Antibody side chains at the surface of a DUF2442 protein

A tryptophan in a loop, followed by two glycines and a methionine, was the most distinctive residue of this site on a bacterial DUF2442 domain-containing protein. The binder was an antibody Fv.

Target sequence: MILHVTDAKHLQDYQIWLKFNDDAEGVVDLSKELWGGMFEPLKDLSLFSQVKLDTELDTIVWPNGADLAPEFLHELLQQSQGTQHV

Starting design: VH: QVQLVQSGAEVKKPGASVKVSCKASGYTKYRLVINWVRQATGQGLEWMGWINIKSGYTGYAQKFQGRVTMTRNTSISTAYMELSSLRSEDTAVYYCAREGYLTGSSTFDYWGQGTTVTVSS VL: QSVLTQPPSVSAAPGQKVTISCSGSSSIDEDWRVSWYQQLPGTAPKLLIYDNKRASSGIPDRFSGSKSGTSATLGITGLQTGDEADYYCGTWVSSPNSEHVFGGGTKLTVL

Predicted structure:
């Protein structure tokens, strides 16, 4: 199955709630991902908070053209939820 | 499969400029960020900067600020690196490399074949 | 001096294990992520390891990465003559200049 982000909402700080086409959903913290290249400017919360779901890319994008792969975001979500499955 | 194909070798005199192209082919739905890395003979890798082909945003290494200009042509998925005021120390192989979107920012998962630039009088 | 310091060379016999170190200066945040590149003679670099994971299933599992504090290590077991190459670590440094940096490289000789 090709992973898609189907819904996204900025919550607070660098936290984004995500939903995927495999019904996975939850909050990821992107604070450690605002690192390298065009992601450095996203440390500015006024820019970070303008994240949107792009329905052509099926993932989240920022106004400066940054995006993150659905597979990468899904892996982050799984890692953050791994302790909750115990 | 992503491929990066670079323009051919260049021979330049000191004070001239060189412009190297890097055409990306393959699946490019998401961000396509091209980094430029050079390597003088027998030396290590030296990062020069990045350009997002879709947006045109750039970031340059401090060492090259003022001498490097990175541009693109989005319709043909091609990045360009122009280095001005060339010196003999700029003799190197110039690589383009794609930022990996699954491996993450500041990782370079596909590389061009390299372009040799020779600066001699 | 360098933000990332590597030994200039290492050597070992076929079948043995070798490690290649990459030591970060004070500019390196302990949360840093390291990448490792293999450059075979006459070729472009190839991504082997990112954030201590193999870059793809095509990278043999005898290549591994680890990190402790501001130091990182590339491990190679079961050395083969085809592993003879230059190896570079790399990372992003946010301050004072937001840029990618490479270590000086390590030449691996398989004797």
């Amino acid at each position: 199955m090709i992973l898609h982000v189907t819904d996204a909402k900025h919550l607070q700080d660098y936290q984004i709630w995500l939903k995927f086409n495999d019904d996975a959903e939850g909050v990821v913290d992107l604070s450690k991902e605002l690192w390298g290249g065009m992601f450095e400017p996203l440390k500015d919360l006024s820019l970070f908070s303008q994240v949107k779901l792009d329905t052509e890319l099926d993932t989240i994008v920022w106004p400066n053209g940054a995006d993150l792969a659905p597979e990468f975001l899904h892996e982050l979500l799984q890692q953050s939820q791994g302790t909750q499955h115990v | 499969q992503v491929q990066l194909v670079q323009s051919g070798a260049e021979v330049k005199k000191p004070g001239a400029s060189v412009k190297v192209s890097c055409k990306a082919s393959g699946y490019t739905k998401y961000r396509l960020v091209i980094n430029w890395v050079r390597q003088a003979t027998g030396q290590g890798l030296e990062w020069m900067g990045w350009i997002n082909i879709k947006s045109g945003y750039t970031g340059y290494a401090q060492k090259f600020q003022g001498r490097v200009t990175m541009t693109r042509n989005t319709s043909i998925s091609t990045a360009y690196m122009e280095l001005s005021s060339l010196r003999s120390e700029d003799t190197a192989v110039y690589y383009c490399a794609r930022e990996g979107y699954l491996t993450g920012s500041s990782t370079f998962d596909y590389w061009g074949q390299g372009t040799t630039v020779t600066v001699s009088s | 001096q360098s933000v990332l310091t590597q030994p200039p060379s290492v050597s070992a016999a076929p079948g043995q294990k070798v490690t290649i170190s990459c030591s970060g200066s004070s500019s390196i945040d302990e949360d840093w992520r390291v990448s490792w590149y293999q450059q075979l003679p006459g070729t472009a670099p190839k991504l082997l390891i990112y954030d201590n994971k193999r870059a793809s299933s095509g990278i043999p599992d005898r290549f591994s990465g680890s990190k402790s504090g501001t130091s990182a290590t590339l491990g190679i077991t079961g050395l083969q003559t085809g592993d003879e190459a230059d190896y570079y670590c790399g990372t992003w440094v946010s301050s004072p200049n937001s840029e990618h940096v490479f270590g000086g490289g390590t030449k691996l000789t398989v004797l």

All structures and outcomes here were computed predictions, and none was measured at the bench. Numbering runs sequentially along each chain. Antibody residues are marked VH or VL, and unmarked residues belong to the target.

In the starting model, VH W50, VH S105 and VL W92 gathered around the stretch from W35 to F39. VH R31 met the acidic D67, while VL D31 and VL R33 paired with the opposite charges of K32 and E33. Each mutant was built on the best design so far and compared with it.

1. VH R31→Y / VH S105→I was inferior to the starting design by the score. Tyrosine kept the backbone hydrogen bond to D67 but could not form arginine's salt bridge. Isoleucine lay against W35, giving up serine's hydrogen bonds to the backbone of W35 and G36. Either polar loss could have been responsible.

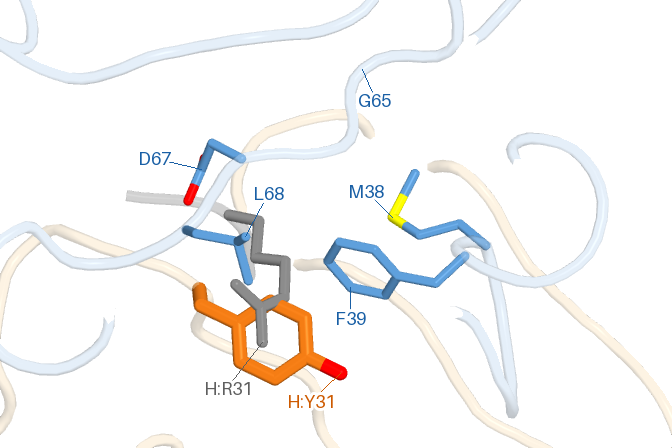
VH R31→Y near F39 and D67, with the old side chain gray, the new one orange and target residues blue. Each close-up shows one of several predicted models, with close polar atoms joined by dashes; the text goes by what most predictions agree on, which may be fewer bonds.

2. VH K54→V was predicted to weaken binding greatly. The lysine had only grazed L57, and valine made no lasting contact. Elsewhere, VH Y30 left T59, and the salt bridge from VL D31 to K32 opened. Losing a positive charge near an acidic surface may have mattered, but the contacts did not explain so large a drop.

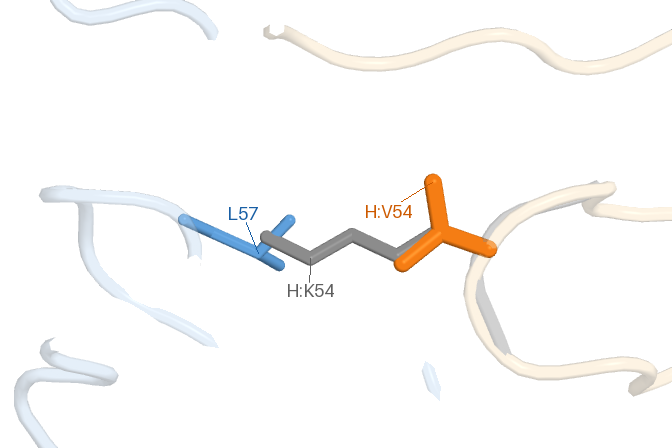
VH K54→V beside L57, with the old binder laid onto the new pose.

3. With VH Y30→Q / VH R31→N, predicted binding was sharply reduced. The tyrosine had rested across L57, T59, D67 and P70, a surface that glutamine merely skimmed. Asparagine still touched D67, but without arginine's salt bridge, hydrogen bonds or reach to F39. CDR-H1 thus lost packing and charge pairing together, and their costs could not be separated.

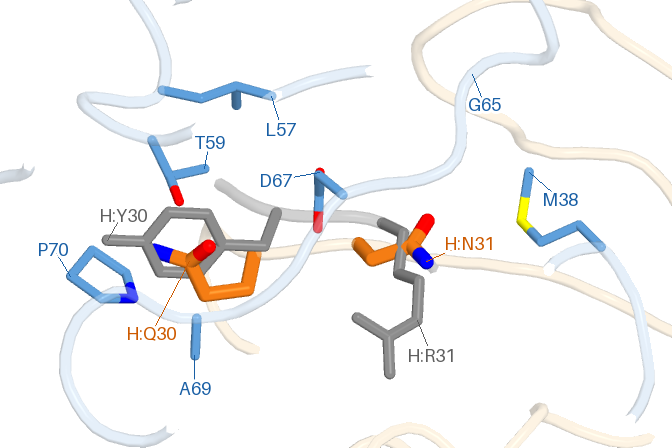
VH Y30→Q / VH R31→N among L57, T59, D67 and P70.

4. VH E99→D / VL K53→S was predicted to be harmful. Both side chains became shorter: aspartate lost glutamate's faint contact with F39, and serine lost lysine's salt bridge to E75. VH S105 also gave up its hydrogen bond to the W35 backbone, so part of the cost may have been indirect.

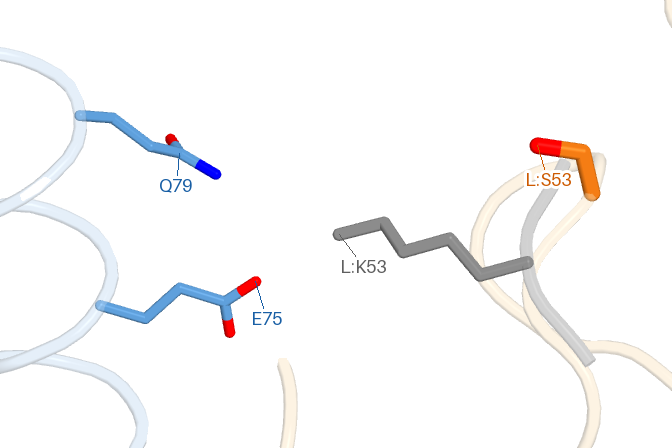
VL K53→S near E75 and Q79.

5. VH K29→H / VL R33→F was far inferior by the score. The lysine had lain along L57 and paired with D58. The arginine had paired with E33, hydrogen-bonded to the K32 backbone and leaned on W35. Neither new ring held a steady contact, which suggested that long, flexible, positive side chains suited these acidic edges better.

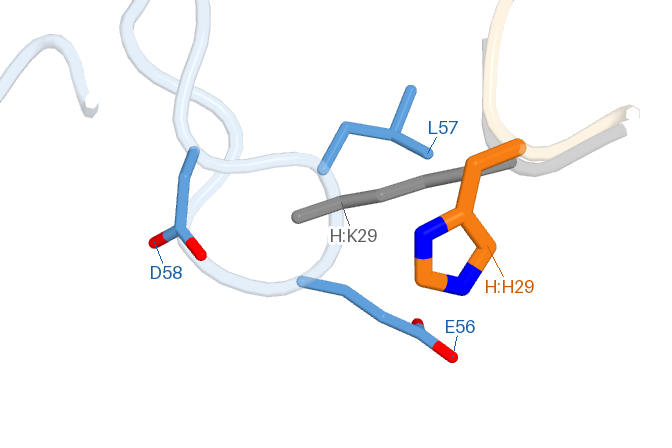
VH K29→H beside E56, L57 and D58.

6. VH S106→G left predicted binding essentially unchanged and was not kept. Serine had sat against W35, whereas glycine only brushed W35 and G36, so this side chain appeared dispensable. The salt bridge from VL D31 to K32 opened here too, making its loss an unlikely explanation for the earlier drops.

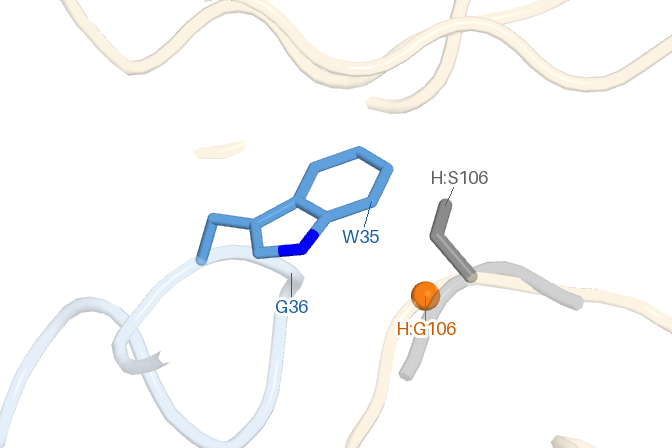
VH S106→G next to W35 and G36.

7. For VH W50→L / VL W92→Q, the prediction was much weaker binding. Leucine lost the contacts with G37 and M38. Glutamine touched G36 and hydrogen-bonded to its backbone, but let go of W35, G37 and E40. Glycines leave a loop's backbone exposed, and broad, flat rings probably covered it better than these smaller side chains could.

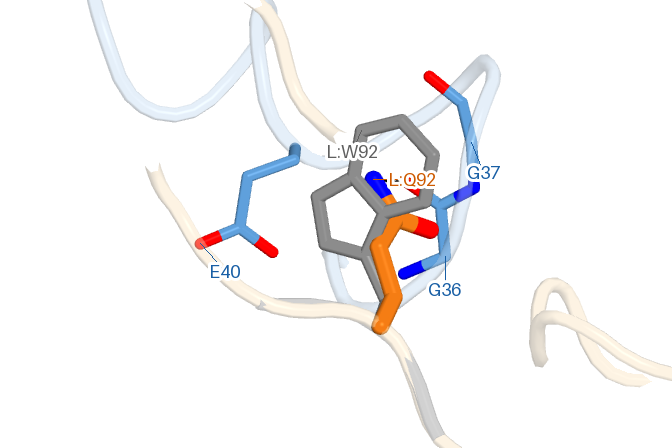
VL W92→Q near G36, G37 and E40, with the old binder laid onto the new pose.

8. VH K54→V / VL T91→M was predicted to be very harmful. The light contacts of lysine with L57 and threonine with W35 both disappeared. Since the valine alone had caused a large drop in mutant 2, little could be concluded about methionine, except that it offered no rescue.

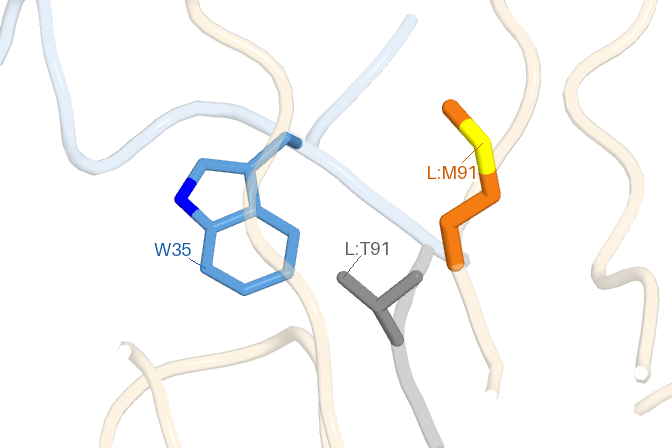
VL T91→M beside W35.

9. VH Y57→L was predicted to be harmless. Leucine rested against N64 as tyrosine had, so neither the aromatic ring nor its hydroxyl seemed necessary there. With no clear gain, the starting design remained the best design so far.

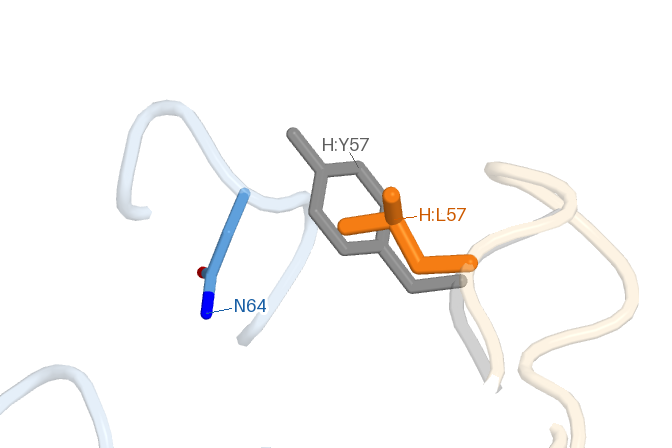
VH Y57→L next to N64.

10. Predicted binding fell steeply with VH R31→I / VH L102→R. Isoleucine touched D67, L68 and A69 but made none of the former polar bonds to D67. The new arginine lost leucine's contact with E71 and hardly reached F72 and E75. The whole pose shifted, and a positive charge added near these glutamates evidently did not make up for the losses.

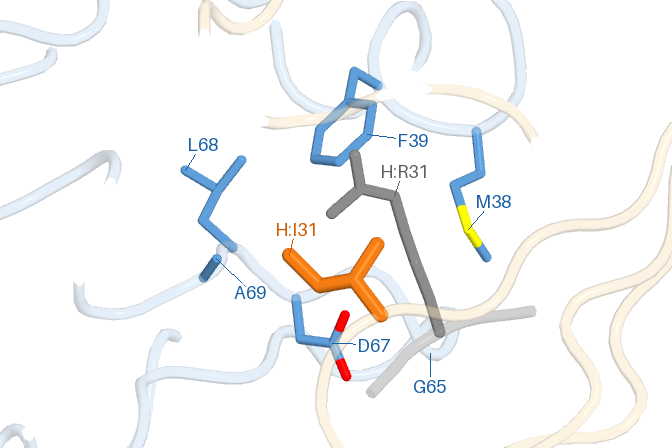
VH R31→I among F39, D67, L68 and A69.

11. VH Y30→H / VH S55→Q was superior by the score and became the best design so far. Histidine made less contact than tyrosine, only grazing L57 and D67, while glutamine remained loosely near N64 and G65. New packing appeared elsewhere: VH V33 against M38, VH Y101 against L68 and VL D31 against K32. The interface may have settled more favorably, although VH K29 lost its salt bridge to D58. Neither replacement could be credited alone.

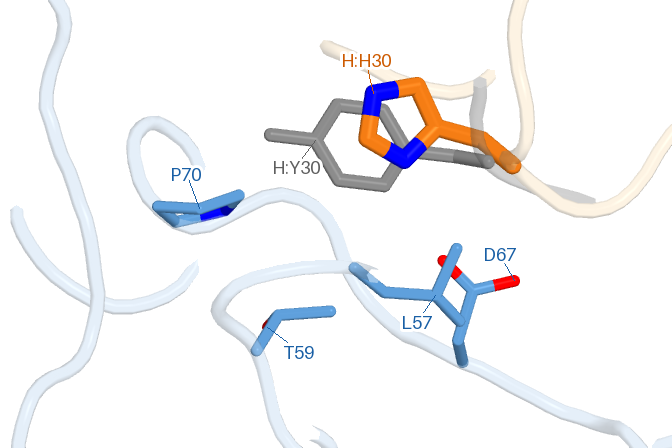
VH Y30→H near L57, T59, D67 and P70.

12. VH R31→Q / VL W92→Y greatly reduced predicted binding relative to mutant 11. Glutamine kept the backbone hydrogen bond to D67, but lost the bond to that residue's own backbone and the contact with F39. VH Y101 also lost its hydrogen bond to D67. The new tyrosine still covered W35 and G36, so the visible damage lay mainly around D67, though either replacement could have contributed.

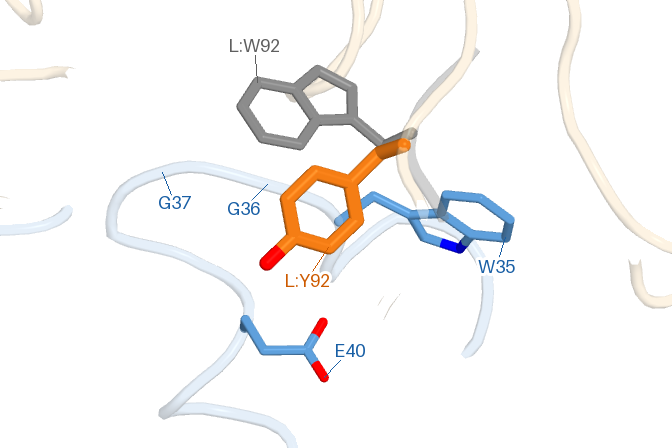
VL W92→Y beside W35, G36, G37 and E40.

13. VH N52→D / VH T103→I was predicted to strengthen binding, and both replacements were carried forward. Aspartate touched M38 as asparagine had, and isoleucine, like threonine, scarcely met F72. Elsewhere, VH K29 reached E56, and VH Q55 formed a hydrogen bond to the N64 backbone. The replaced residues' own contacts did not explain the gain.

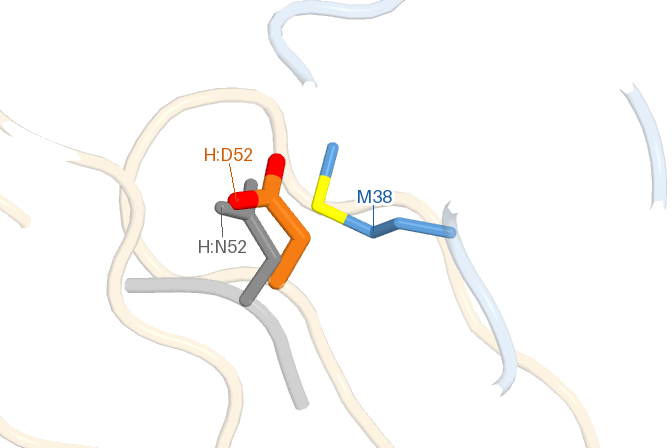
VH N52→D next to M38.

14. VH D52→N / VL W92→Y was inferior to mutant 13 by the score. Asparagine stayed on M38 and tyrosine on W35 and G36, but the newly gained contacts with E56 and N64 vanished. They had come and gone with the aspartate, which hinted that it influenced its neighbors. The smaller ring at VL 92 could equally have caused the drop.

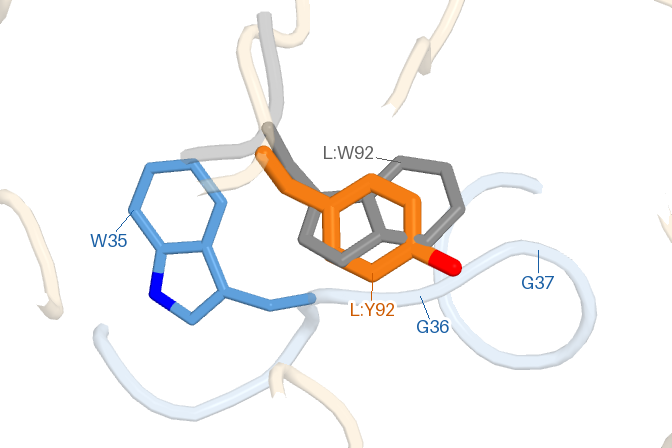
VL W92→Y against W35, G36 and G37.

15. VH W50→S / VH L102→W was predicted to weaken binding severely. Serine was apparently too small to reach G37 and M38, and the new tryptophan met A69 where leucine had met E71. Hydrogen bonds from VH S105 to W35 and from VL S94 to K43 were lost too. As in mutant 7, removing VH W50 accompanied a large drop, again alongside another replacement.

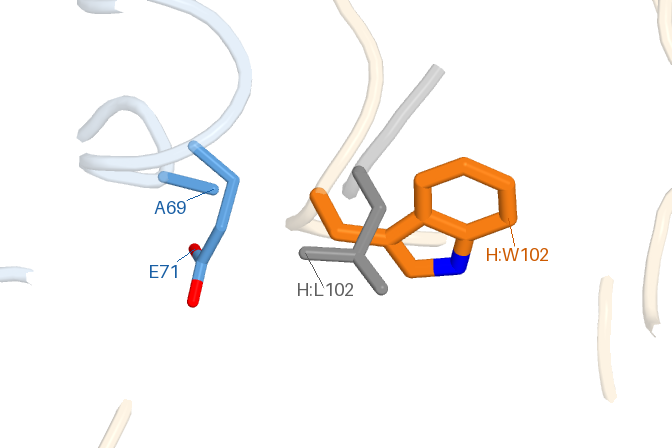
VH L102→W near A69 and E71.

16. VH Q55→S was predicted to be helpful, giving a new best design so far. Restoring the original serine removed glutamine's hydrogen bond to the N64 backbone and left only slight contact with M38 and N64. Other contacts, including the salt bridge from VL K53 to E75, also disappeared, so the contacts did not account for the gain. A small side chain may simply have fitted this turn with less strain.

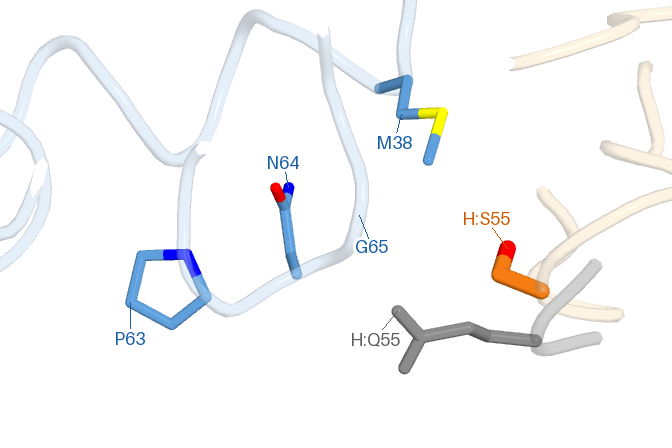
VH Q55→S among M38, P63, N64 and G65.

17. With VL S98→L, predicted binding was greatly reduced from that of mutant 16. Leucine kept serine's contact with E40 and also reached G36, but VL R33 came away from W35 and VH R31 lay less closely against D67. The added hydrophobic bulk may have crowded the loop or been poorly suited to the charged E40.

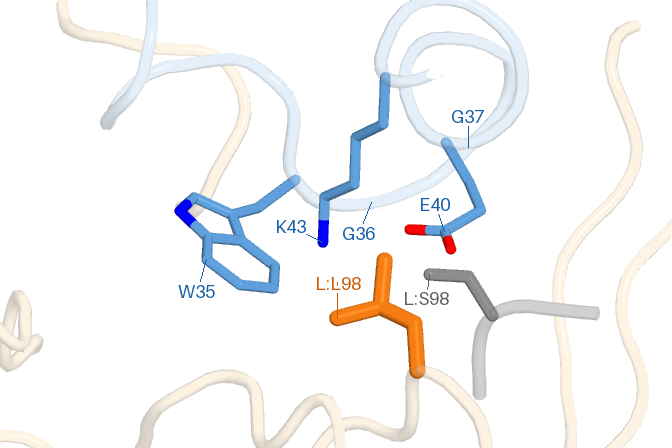
VL S98→L near W35, G36, E40 and K43.

The best design overall was mutant 16, far superior to the start by the score and with a confidently predicted interface. It carried VH Y30→H / VH N52→D / VH T103→I, with VL unchanged.

Final design: VH: QVQLVQSGAEVKKPGASVKVSCKASGYTKHRLVINWVRQATGQGLEWMGWIDIKSGYTGYAQKFQGRVTMTRNTSISTAYMELSSLRSEDTAVYYCAREGYLIGSSTFDYWGQGTTVTVSS VL: QSVLTQPPSVSAAPGQKVTISCSGSSSIDEDWRVSWYQQLPGTAPKLLIYDNKRASSGIPDRFSGSKSGTSATLGITGLQTGDEADYYCGTWVSSPNSEHVFGGGTKLTVL

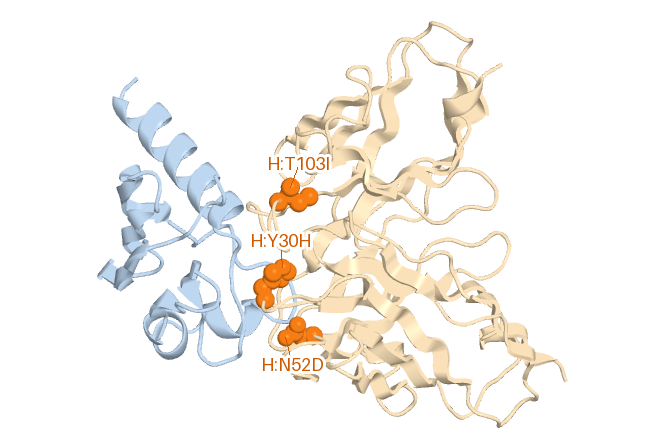
The final complex, with the target pale blue, the binder pale orange and side chains that differ from the start as orange spheres.

The predictions favored a binder that held both the W35 loop and the region around D67. At the loop, they favored broad tryptophan rings at VH 50 and VL 92, a hydrogen-bonding serine at VH 105 and a small, polar serine at VL 98. Around D67, the interface rested on VH R31, long enough to reach F39 while hydrogen-bonding to D67, and on the ring and hydroxyl of VH Y101, with VH L102 against E71. VL R33 supplied a positive partner for E33. Most of these preferences were inferred from contacts and paired replacements.

Around that core, the favored combination was histidine at VH 30, aspartate at VH 52, serine at VH 55 and isoleucine at VH 103, while VH 57 and VH 106 tolerated smaller residues. The predictions argued against shrinking the tryptophans, replacing the interface arginines, exchanging VH K54 for valine or placing a bulky hydrophobic side chain at VL 98.